# Reading an antibody interface on P-II, swap by swap

The surface that the antibody covered on the bacterial nitrogen regulatory protein P-II was mostly helical. It comprised a stretch rich in acidic side chains, a neighbouring helix mixing basic and hydrophobic ones, and part of the acidic tail.

Target sequence: MKLLVFVLNKEEFLEDVLEAYVEAGVAGATLLDSEGMGRFLAYEVPLFAGFKEFMKGNKPYNKTIISVIKNDDIISRVKTLVDKVVGGLENPGTGIMFTIPVDWATGLVPEDEEV

Starting antibody Fv: VH: EVQLQESGPGLVKPSETLSLTCTVSGFPLEIYAISWVRQPPGKGLEWLGVMITNILALYNSVFKSRLTISKDNSKNQVSLKLSSVTAADTAVYYCARKDHAPGTFQYWGQGTLVTVSS VL: DIVLTQSPDSLAVSLGERATINCRASESLYYYGSNKLHWFQQKPGQPPKLLIYRASNRASGIPDRFSGSGSRTDFTLTISSLQAEDVAVYYCHQYRLFLSTFGGGTKVEIK

Predicted structure:
């Protein structure tokens, strides 16, 4: 059982990413409004104003999508589908995706294992 | 190479059930949503519904009471059943795959004409 | 339910001239920085072919003379220099969260 975290820097992909989650069989997810340190420094601190040029593709907003997932096959499908949605997860400025182990959880929606 | 192909009877009698199959190849059906779209002769495109997972389907509200879409990943097939048909259900029926990059229908079948007639 | 209204219903344009097709949505299609409006071309006896996705992006293999513009509720497909092979019916299309709607179509002919 793992927590899947996706920090999406390009908000234009948000709904397409959520479609990919449903297609992969993710039973539920939570969306968080978030802001990266690089954006905060580039826009809020004058000393870092030159950093804005490196942030052009990641500009104002990111969304963090969190989901507790039992079935590792769902995680693999999410990675594959989201990679296609965003045109490559490895591309600079797209975001990051990672998992961490979850020892215990309650309140989970049953997963669709047949996806 | 991605392919979709519709098949089924070309003639269906009024009040009966129209049954069609979309057979797919060149991609894993389990991770793609497949929609059914129809086109009455000389008219526009009508979206009927989508099969998203093995158990999750969504339907156009106009057809929801008569329409069932299902899939069988082991056979690479998505099925359409439309009950209680009338002459208004005469159309070319297409299946289409939503592609993740454009976020819409990149690949279509060739379509199959279904005529509802006595 | 989203309604897409296309205008005109049909359009006759001389070869090499500009064709302009409009699509109006009953509500905004702009969600999280993206317009969920697409354009399809359909020739007789063929399935629809994707031209433009997310209002302004040309699909692979689509010639430069096709362009899309607009946002929210008002969208335009432009053919900058009409060719004989562009005679077809053009549909605007909304796809969002698995739900889909088509416009009524615009038939483009050579004058």
């Amino acid at each position: 059982m793992k927590l899947l975290v996706f920090v999406l820097n390009k908000e234009e992909f948000l709904e397409d990413v959520l479609e990919a989650y449903v297609e992969a069989g993710v039973a539920g997810a939570t969306l968080l409004d978030s802001e990266g340190m690089g954006r905060f420094l580039a826009y809020e601190v004058p000393l870092f104003a030159g950093f804005k040029e490196f942030m052009k593709g990641n500009k104002p907003y990111n969304k963090t999508i969190i989901s507790v997932i039992k079935n590792d096959d769902i995680i693999s499908r999410v990675k594959t589908l989201v990679d296609k949605v965003v045109g490559g997860l490895e591309n600079p400025g797209t975001g990051i995706m990672f998992t961490i182990p979850v020892d215990w959880a309650t309140g989970l929606v049953p997963e669709d294992e047949e996806v | 190479e991605v392919q979709l192909q519709e098949s089924g009877p070309g003639l269906v009698k009024p009040s009966e059930t129209l049954s069609l199959t979309c057979t797919v190849s060149g991609f894993p059906l389990e991770i793609y949503a497949i929609s059914w779209v129809r086109q009455p002769p000389g008219k526009g495109l009508e979206w009927l519904g989508v099969m998203i997972t093995n158990i999750l389907a969504l339907y156009n509200s106009v057809f929801k009471s008569r329409l069932t879409i299902s899939k069988d990943n082991s056979k690479n097939q998505v099925s359409l059943k439309l009950s209680s048909v009338t002459a208004a259900d005469t159309a070319v029926y297409y299946c289409a795959r939503k592609d993740h990059a454009p976020g819409t229908f990149q690949y279509w079948g060739q379509g199959t004409l279904v005529t509802v007639s006595s | 339910d989203i309604v897409l209204t296309q205008s005109p219903d049909s359009l006759a344009v001389s070869l090499g001239e500009r064709a302009t097709i409009n699509c109006r949505a009953s509500e905004s299609l702009y969600y999280y920085g993206s317009n969920k409006l697409h354009w399809f071309q359909q020739k007789p006896g063929q399935p629809p072919k994707l031209l433009i996705y997310r209002a302004s992006n040309r699909a692979s293999g689509i010639p430069d003379r096709f362009s899309g513009s607009g946002s929210r509720t008002d969208f335009t497909l432009t053919i900058s220099s009409l060719q004989a092979e562009d005679v077809a019916v053009y549909y605007c299309h909304q796809y969002r969260l698995f739900l889909s709607t088509f416009g009524g179509g615009t038939k483009v002919e050579i004058k």

The structures and effects described here came from a structural model, so they are plausible predictions that no experiment has checked. Residues are numbered sequentially along each chain, without an antibody numbering scheme. Antibody residues are labelled heavy or light, and unlabelled ones belong to the target. Each round was built on, and compared with, the best design so far, called the reference.

## Round 1: heavy Glu30→Gln + heavy His100→Arg + light Gly33→Tyr

Heavy His100 hydrogen-bonded to Glu23 and lay against Leu81, Lys84 and Val85. Heavy Glu30 only grazed Glu23 and Val115, as light Gly33 did Glu12. Predicted binding was essentially unchanged, and the starting design remained the reference.

Heavy Arg100 formed a salt bridge with Glu23 but kept only Leu81 as a packing partner. Light Tyr33 met Glu12, while light Tyr32 lost its backbone hydrogen bond there. Gains and losses may have cancelled.

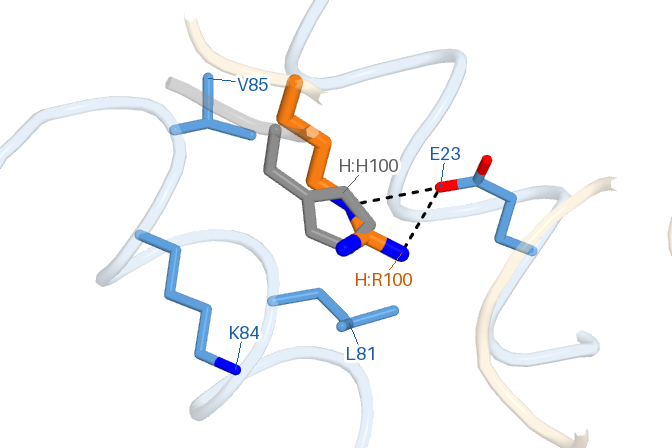
Heavy His100→Arg beside Glu23, Leu81, Lys84 and Val85, with the old side chain gray, the new one orange and target residues blue. Here and below, any dashes link polar atoms that lie close in one sampled model; a bond that most other predictions lack is treated as absent in the text.

## Round 2: light Ser34→Leu + light Arg96→Lys + light Leu97→Arg

Light Ser34 rested on Glu12, light Arg96 made a salt bridge with Glu15, and the backbone of light Leu97 hydrogen-bonded to Glu19. The combination was predicted to weaken binding greatly and was dropped.

The model could not place this variant with confidence, leaving no contacts to interpret. Adding positive charge opposite an acidic surface was evidently not enough.

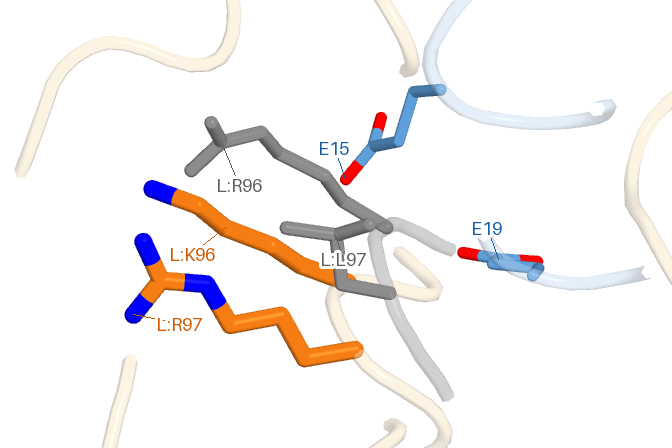
Light Arg96→Lys + light Leu97→Arg, with Glu15 and Glu19.

## Round 3: heavy Ile55→Val + light Leu97→Phe

Heavy Ile55 leaned on Asp112, and light Leu97 held Glu19 through its backbone. This pair was predicted to strengthen binding, and both swaps entered the reference.

Heavy Val55 still touched Asp112. Light Phe97 kept the backbone bond and spread across Glu15, Leu18 and Glu19. An aromatic ring can cover both a leucine and the carbon stems of glutamates, which made it the likelier contributor, although neither swap was tested alone.

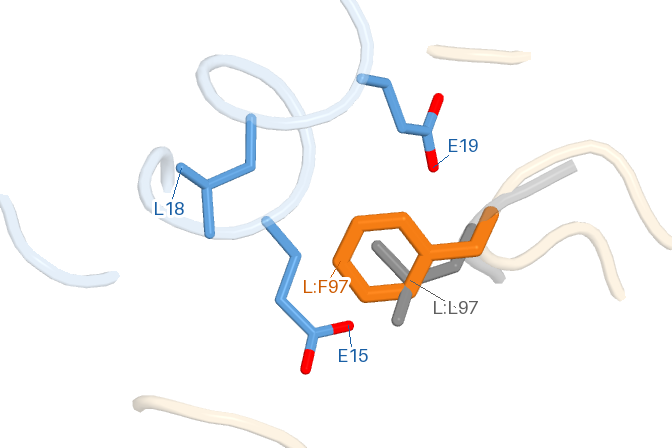
Light Leu97→Phe, with Glu15, Leu18 and Glu19.

## Round 4: light Arg96→Tyr

Light Arg96 was paired with the charge of Glu15. Replacing it was predicted to weaken binding sharply, so the arginine stayed.

Light Tyr96 hydrogen-bonded to Glu15 and lay against it, but offered no opposite charge. Farther away, heavy Lys98 lost its salt bridge to Glu23, and heavy His100 lost its packing with Leu81 and Lys84. The bulky ring may have shifted the whole antibody.

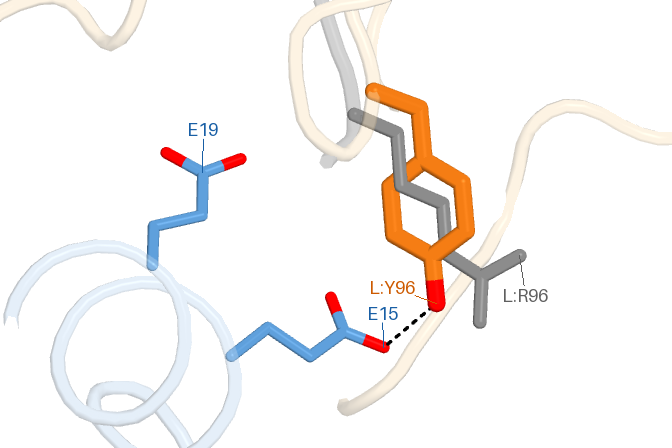
Light Arg96→Tyr, with Glu15 and Glu19.

## Round 5: heavy Ile31→Phe

Heavy Ile31 sat against Arg77 and Leu81. The swap made no appreciable difference to predicted binding and was not kept.

Heavy Phe31 retained both partners and also reached Thr80. The site seemed to have room for a larger hydrophobic group without rewarding it.

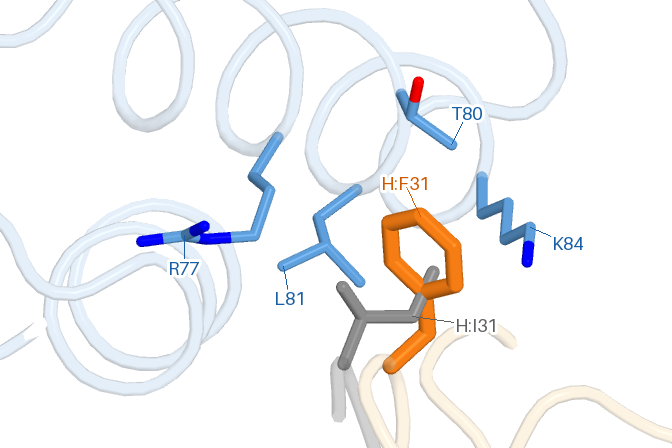
Heavy Ile31→Phe, with Arg77, Thr80, Leu81 and Lys84.

## Round 6: heavy Val55→Leu + light Tyr31→Leu + light Ser34→Ile

These residues touched Asp112, Glu15 and Glu12, respectively. Together the swaps were predicted to weaken binding, and the reference stood.

Heavy Leu55 and light Ile34 kept their partners, but light Leu31 scarcely reached Glu15, and light Tyr32 lost its packing there too. Thinner aromatic cover over Glu15 was a plausible cause.

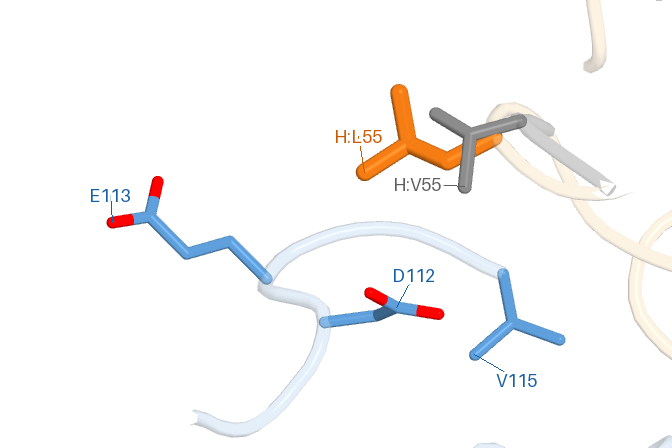
Heavy Val55→Leu, with Asp112, Glu113 and Val115.

## Round 7: heavy Tyr32→Arg + heavy Leu56→Ala + light Tyr32→Asn

Heavy Tyr32 hydrogen-bonded to Lys84, and heavy Leu56 brushed Val22. Light Tyr32 covered Glu11, Leu14, Glu15 and Lys63, with a backbone bond to Glu12. The model predicted much weaker binding, and nothing was carried forward.

Heavy Arg32 bridged to Glu23 while heavy Lys98 lost that partner, and heavy Ala56 had no lasting contact. Light Asn32 offered just a hydrogen bond to Glu15. The new polar contacts probably could not replace the surface a tyrosine had buried.

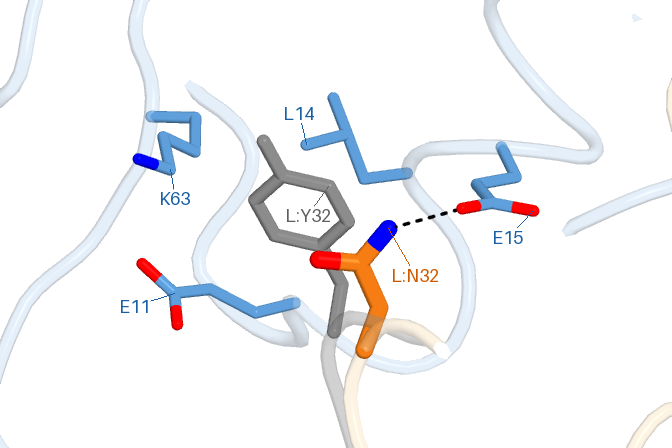
Light Tyr32→Asn, with Glu11, Leu14, Glu15 and Lys63.

## Round 8: light Ser34→Arg

The short light Ser34 touched only Glu12. On its own, this swap was predicted to strengthen binding, and it joined the reference.

Light Arg34 lay along Glu12 and Phe13 and formed a salt bridge with Asp16, which light Arg54 gave up. Since that bridge merely changed hands, the benefit probably came from a better-placed charge combined with packing by the long side chain.

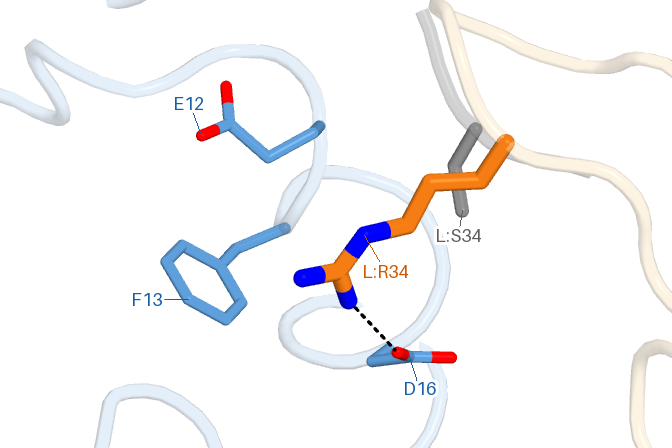
Light Ser34→Arg, with Glu12, Phe13 and Asp16.

## Round 9: heavy Ile31→Ser + heavy Thr53→Trp + light Tyr95→Leu

Heavy Ile31 contacted Arg77 and Leu81, heavy Thr53 rested on Glu23, and light Tyr95 skimmed Glu19. A large drop in predicted binding followed, and the set was discarded.

Heavy Ser31 hardly reached Glu23 or Leu81, heavy Trp53 lay against Arg77 instead of Glu23, and light Leu95 made no stable contact. Lost hydrophobic cover on Leu81 may have contributed, as may the bulk of the tryptophan.

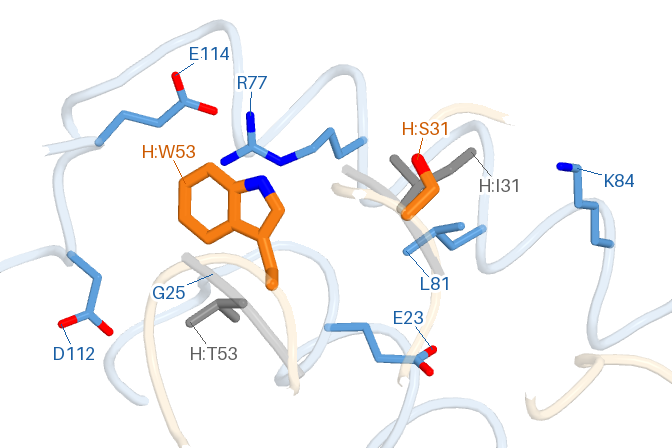
Heavy Thr53→Trp + heavy Ile31→Ser, with Glu23, Gly25, Arg77, Leu81, Lys84, Asp112 and Glu114.

## Round 10: heavy Ile31→Val + heavy Tyr32→Val + heavy His100→Met

Heavy Ile31 touched Arg77 and Leu81, while heavy Tyr32 now only grazed Lys84. Heavy His100 linked Glu23 with Leu81, Lys84 and Val85. These swaps were predicted to weaken binding and were left behind.

Heavy Met100 preserved the packing but lost the hydrogen bond to Glu23. Heavy Val31 no longer reached Leu81, and heavy Val32 only brushed Glu23. Histidine may have suited its site by doing both a polar and a packing job, though the smaller valines could also have been responsible.

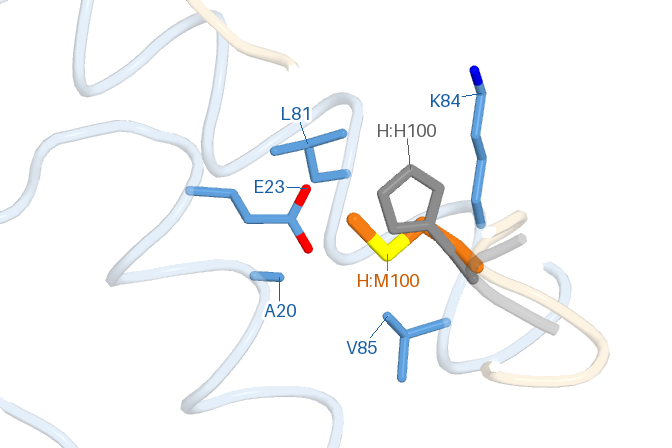
Heavy His100→Met, with Ala20, Glu23, Leu81, Lys84 and Val85.

## Round 11: heavy Tyr32→Trp + heavy Asn54→Leu + light Arg96→Pro

Heavy Tyr32 was in faint contact with Lys84, heavy Asn54 lay on Val115, and light Arg96 bridged to Glu15. Binding was predicted to weaken markedly, so the reference held.

Heavy Trp32 settled against Lys84 and heavy Leu54 added Glu114, but light Pro96 only skirted Glu15 and Glu19. Proline cannot donate a hydrogen bond and restricts the backbone, which may have outweighed the extra packing.

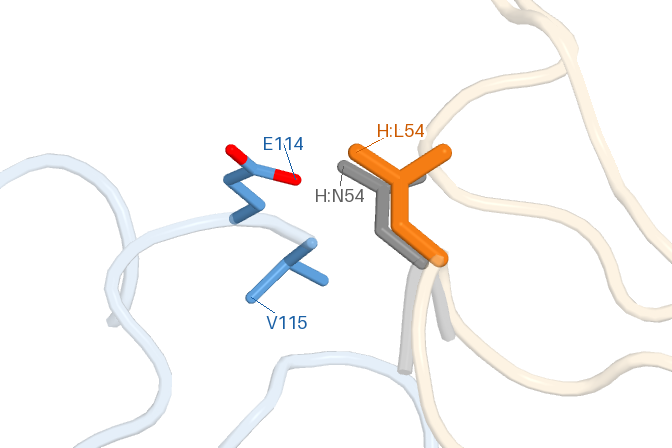
Heavy Asn54→Leu, with Glu114 and Val115.

## Round 12: heavy Thr53→Arg + light Phe97→Arg

Heavy Thr53 touched Glu23, and light Phe97 covered Glu15, Leu18 and Glu19. The two arginines were predicted to weaken binding severely and were not adopted.

Heavy Arg53 hydrogen-bonded to the Glu23 backbone and extended over Ala24 and Gly25, without finding a salt bridge. Light Arg97 bridged to Glu15 and kept the backbone bond to Glu19, but lost the ring's packing. Charge appeared to be a poor substitute for covering Leu18.

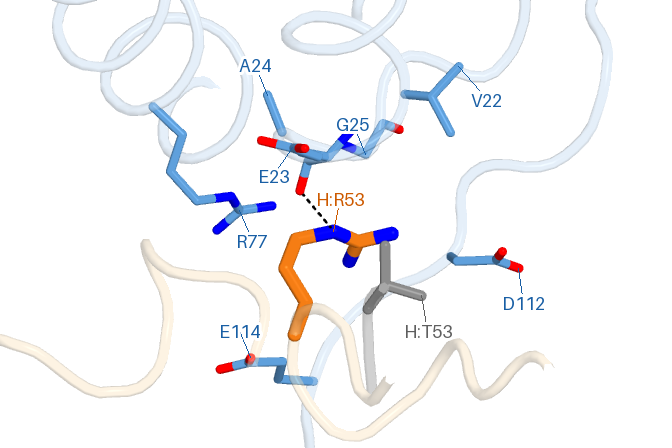
Heavy Thr53→Arg, with Val22, Glu23, Ala24, Gly25, Arg77, Asp112 and Glu114.

## Round 13: light Arg34→Ser + light Phe97→Leu

Light Arg34 engaged Glu12, Phe13 and Asp16, and light Phe97 spanned Glu15, Leu18 and Glu19. Restoring the starting residues was predicted to weaken binding, so both earlier swaps were retained.

Contact with Phe13 and Leu18 disappeared, although light Arg54 recovered its bridge to Asp16. This supported the idea that reaching the hydrophobic residues among the acids mattered.

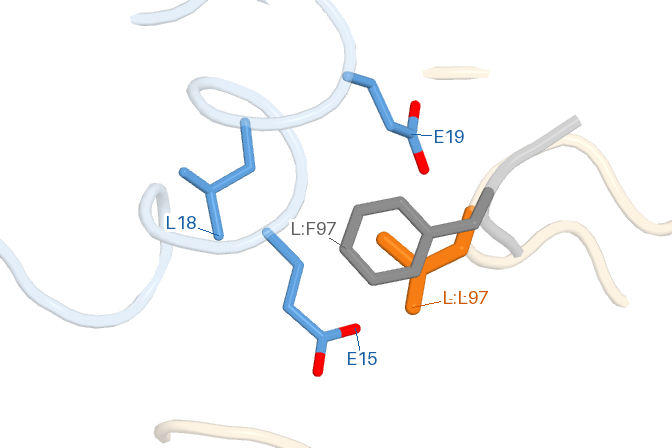
Light Phe97→Leu, with Glu15, Leu18 and Glu19.

## Round 14: light Arg96→His

Light Arg96 still formed its salt bridge with Glu15. Histidine in its place was predicted to weaken binding, and the reference was unchanged.

Light His96 hydrogen-bonded to Glu15 and rested against it. Histidine is mostly uncharged at neutral pH, so the loss of a charge pair was the likely cost, as with tyrosine earlier.

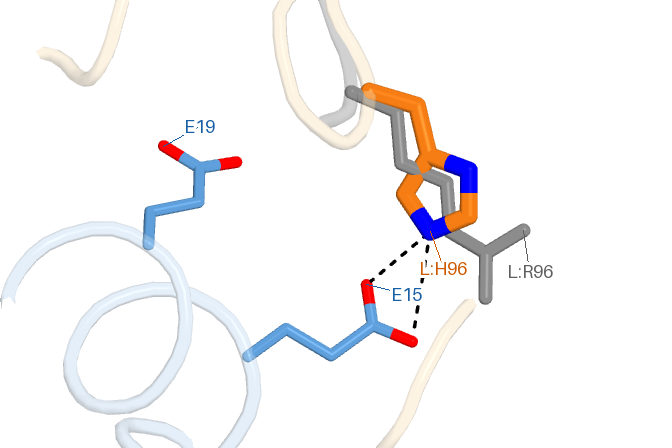
Light Arg96→His, with Glu15 and Glu19.

## Round 15: heavy Tyr32→Glu + heavy Ile52→Trp

Heavy Tyr32 lightly touched Lys84, and heavy Ile52 lay against Glu23. Predicted binding fell steeply, and neither swap was kept.

Heavy Glu32 gained a salt bridge to Lys84 but sat close to the like charge of Glu23. Heavy Trp52 met Val22 instead of Glu23, and heavy Val55 lost Asp112. Repulsion, crowding or both may have been at work.

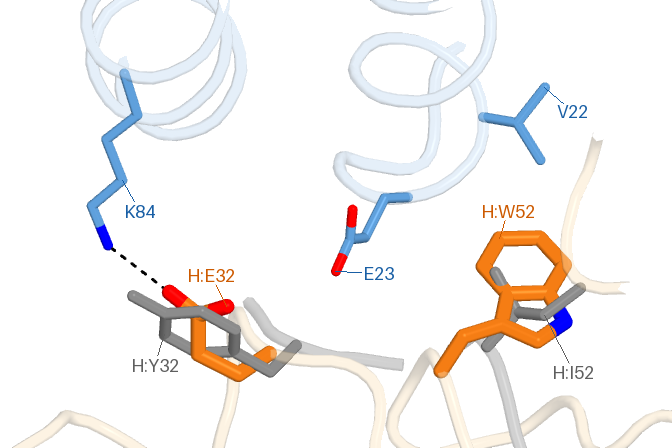
Heavy Ile52→Trp + heavy Tyr32→Glu, with Val22, Glu23 and Lys84.

## Round 16: heavy Ile31→Gly + light Tyr32→Trp + light Phe98→Val

Heavy Ile31 covered Arg77 and Leu81, light Tyr32 covered Glu11, Leu14 and Glu15, and light Phe98 covered Glu19, Val22 and Glu23. The trio was predicted to weaken binding greatly and was set aside.

No reliable arrangement of the complex emerged. Shrinking two packing residues while enlarging another may have spoiled the fit, but no contacts were available to show this.

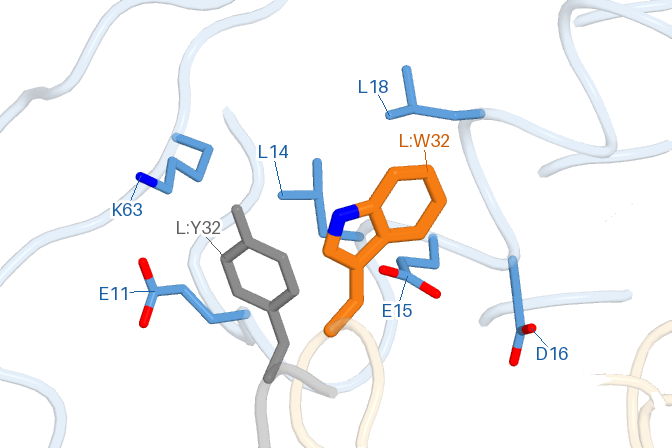
Light Tyr32→Trp, with the variant laid onto the reference's pose, beside Glu11, Leu14, Glu15, Asp16, Leu18 and Lys63.

## Round 17: heavy Pro102→Val + light Arg96→His + light Leu99→Ile

Neither heavy Pro102 nor light Leu99 had a persistent contact with the target, while light Arg96 bridged to Glu15. Together these swaps were predicted to strengthen binding, and all three entered the reference.

Light His96 again hydrogen-bonded to Glu15, and heavy Val102 and light Ile99 stayed clear of the target. Elsewhere, heavy Tyr32 gained packing on Leu81, and heavy Ala33 met Glu23 with a backbone hydrogen bond, while heavy Lys98 lost its bridge there. Because the histidine swap alone had been unfavorable, one or both companions presumably made the difference, perhaps by reshaping the loops.

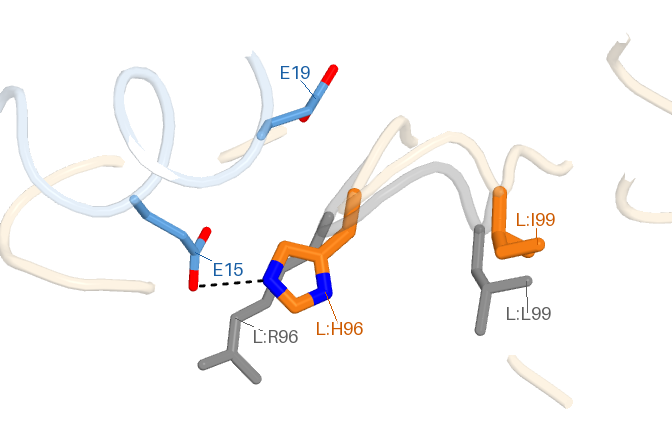
Light Arg96→His + light Leu99→Ile, with Glu15 and Glu19.

## The resulting design

The round 17 design was the best overall, with a confidently modelled interface and much stronger predicted binding than the start. It carried heavy Ile55→Val + heavy Pro102→Val + light Ser34→Arg + light Arg96→His + light Leu97→Phe + light Leu99→Ile.

Final antibody Fv: VH: EVQLQESGPGLVKPSETLSLTCTVSGFPLEIYAISWVRQPPGKGLEWLGVMITNVLALYNSVFKSRLTISKDNSKNQVSLKLSSVTAADTAVYYCARKDHAVGTFQYWGQGTLVTVSS VL: DIVLTQSPDSLAVSLGERATINCRASESLYYYGRNKLHWFQQKPGQPPKLLIYRASNRASGIPDRFSGSGSRTDFTLTISSLQAEDVAVYYCHQYHFFISTFGGGTKVEIK

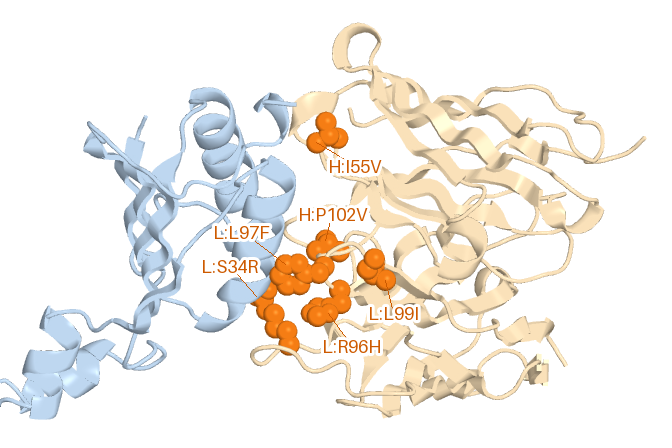
The whole final complex, with the target pale blue, the antibody pale orange and side chains that differ from the start as orange spheres.

## What this target wants from a binder

Along the acidic helix, the predictions favored well-placed positive charges: light Arg34 at Asp16, light Lys36 at Glu15 and Asp16, and heavy Lys98 at Glu19. They also favored aromatic cover, with light Tyr31 and light Tyr32 around Glu15 and Leu14, light Phe97 over Leu18, and light Phe98 over Val22. Light position 96 did best with a polar partner for Glu15, either arginine or, alongside heavy Val102 and light Ile99, histidine.

On the neighbouring helix, the favored designs had a sizeable hydrophobic residue at heavy 31 against Arg77 and Leu81, tyrosine at heavy 32, and histidine at heavy 100 to link Glu23 with Leu81 and Val85. Compact side chains at heavy 52, 53 and 55 completed the contact with Val22, Glu23 and Asp112.

The predictions argued against trading broad packing for an isolated polar contact, placing an acid near Glu23, putting bulky residues at heavy 52 or 53, and using tyrosine or proline at light 96. Most of these cautions came from combined swaps, so they were less certain than the single-swap results.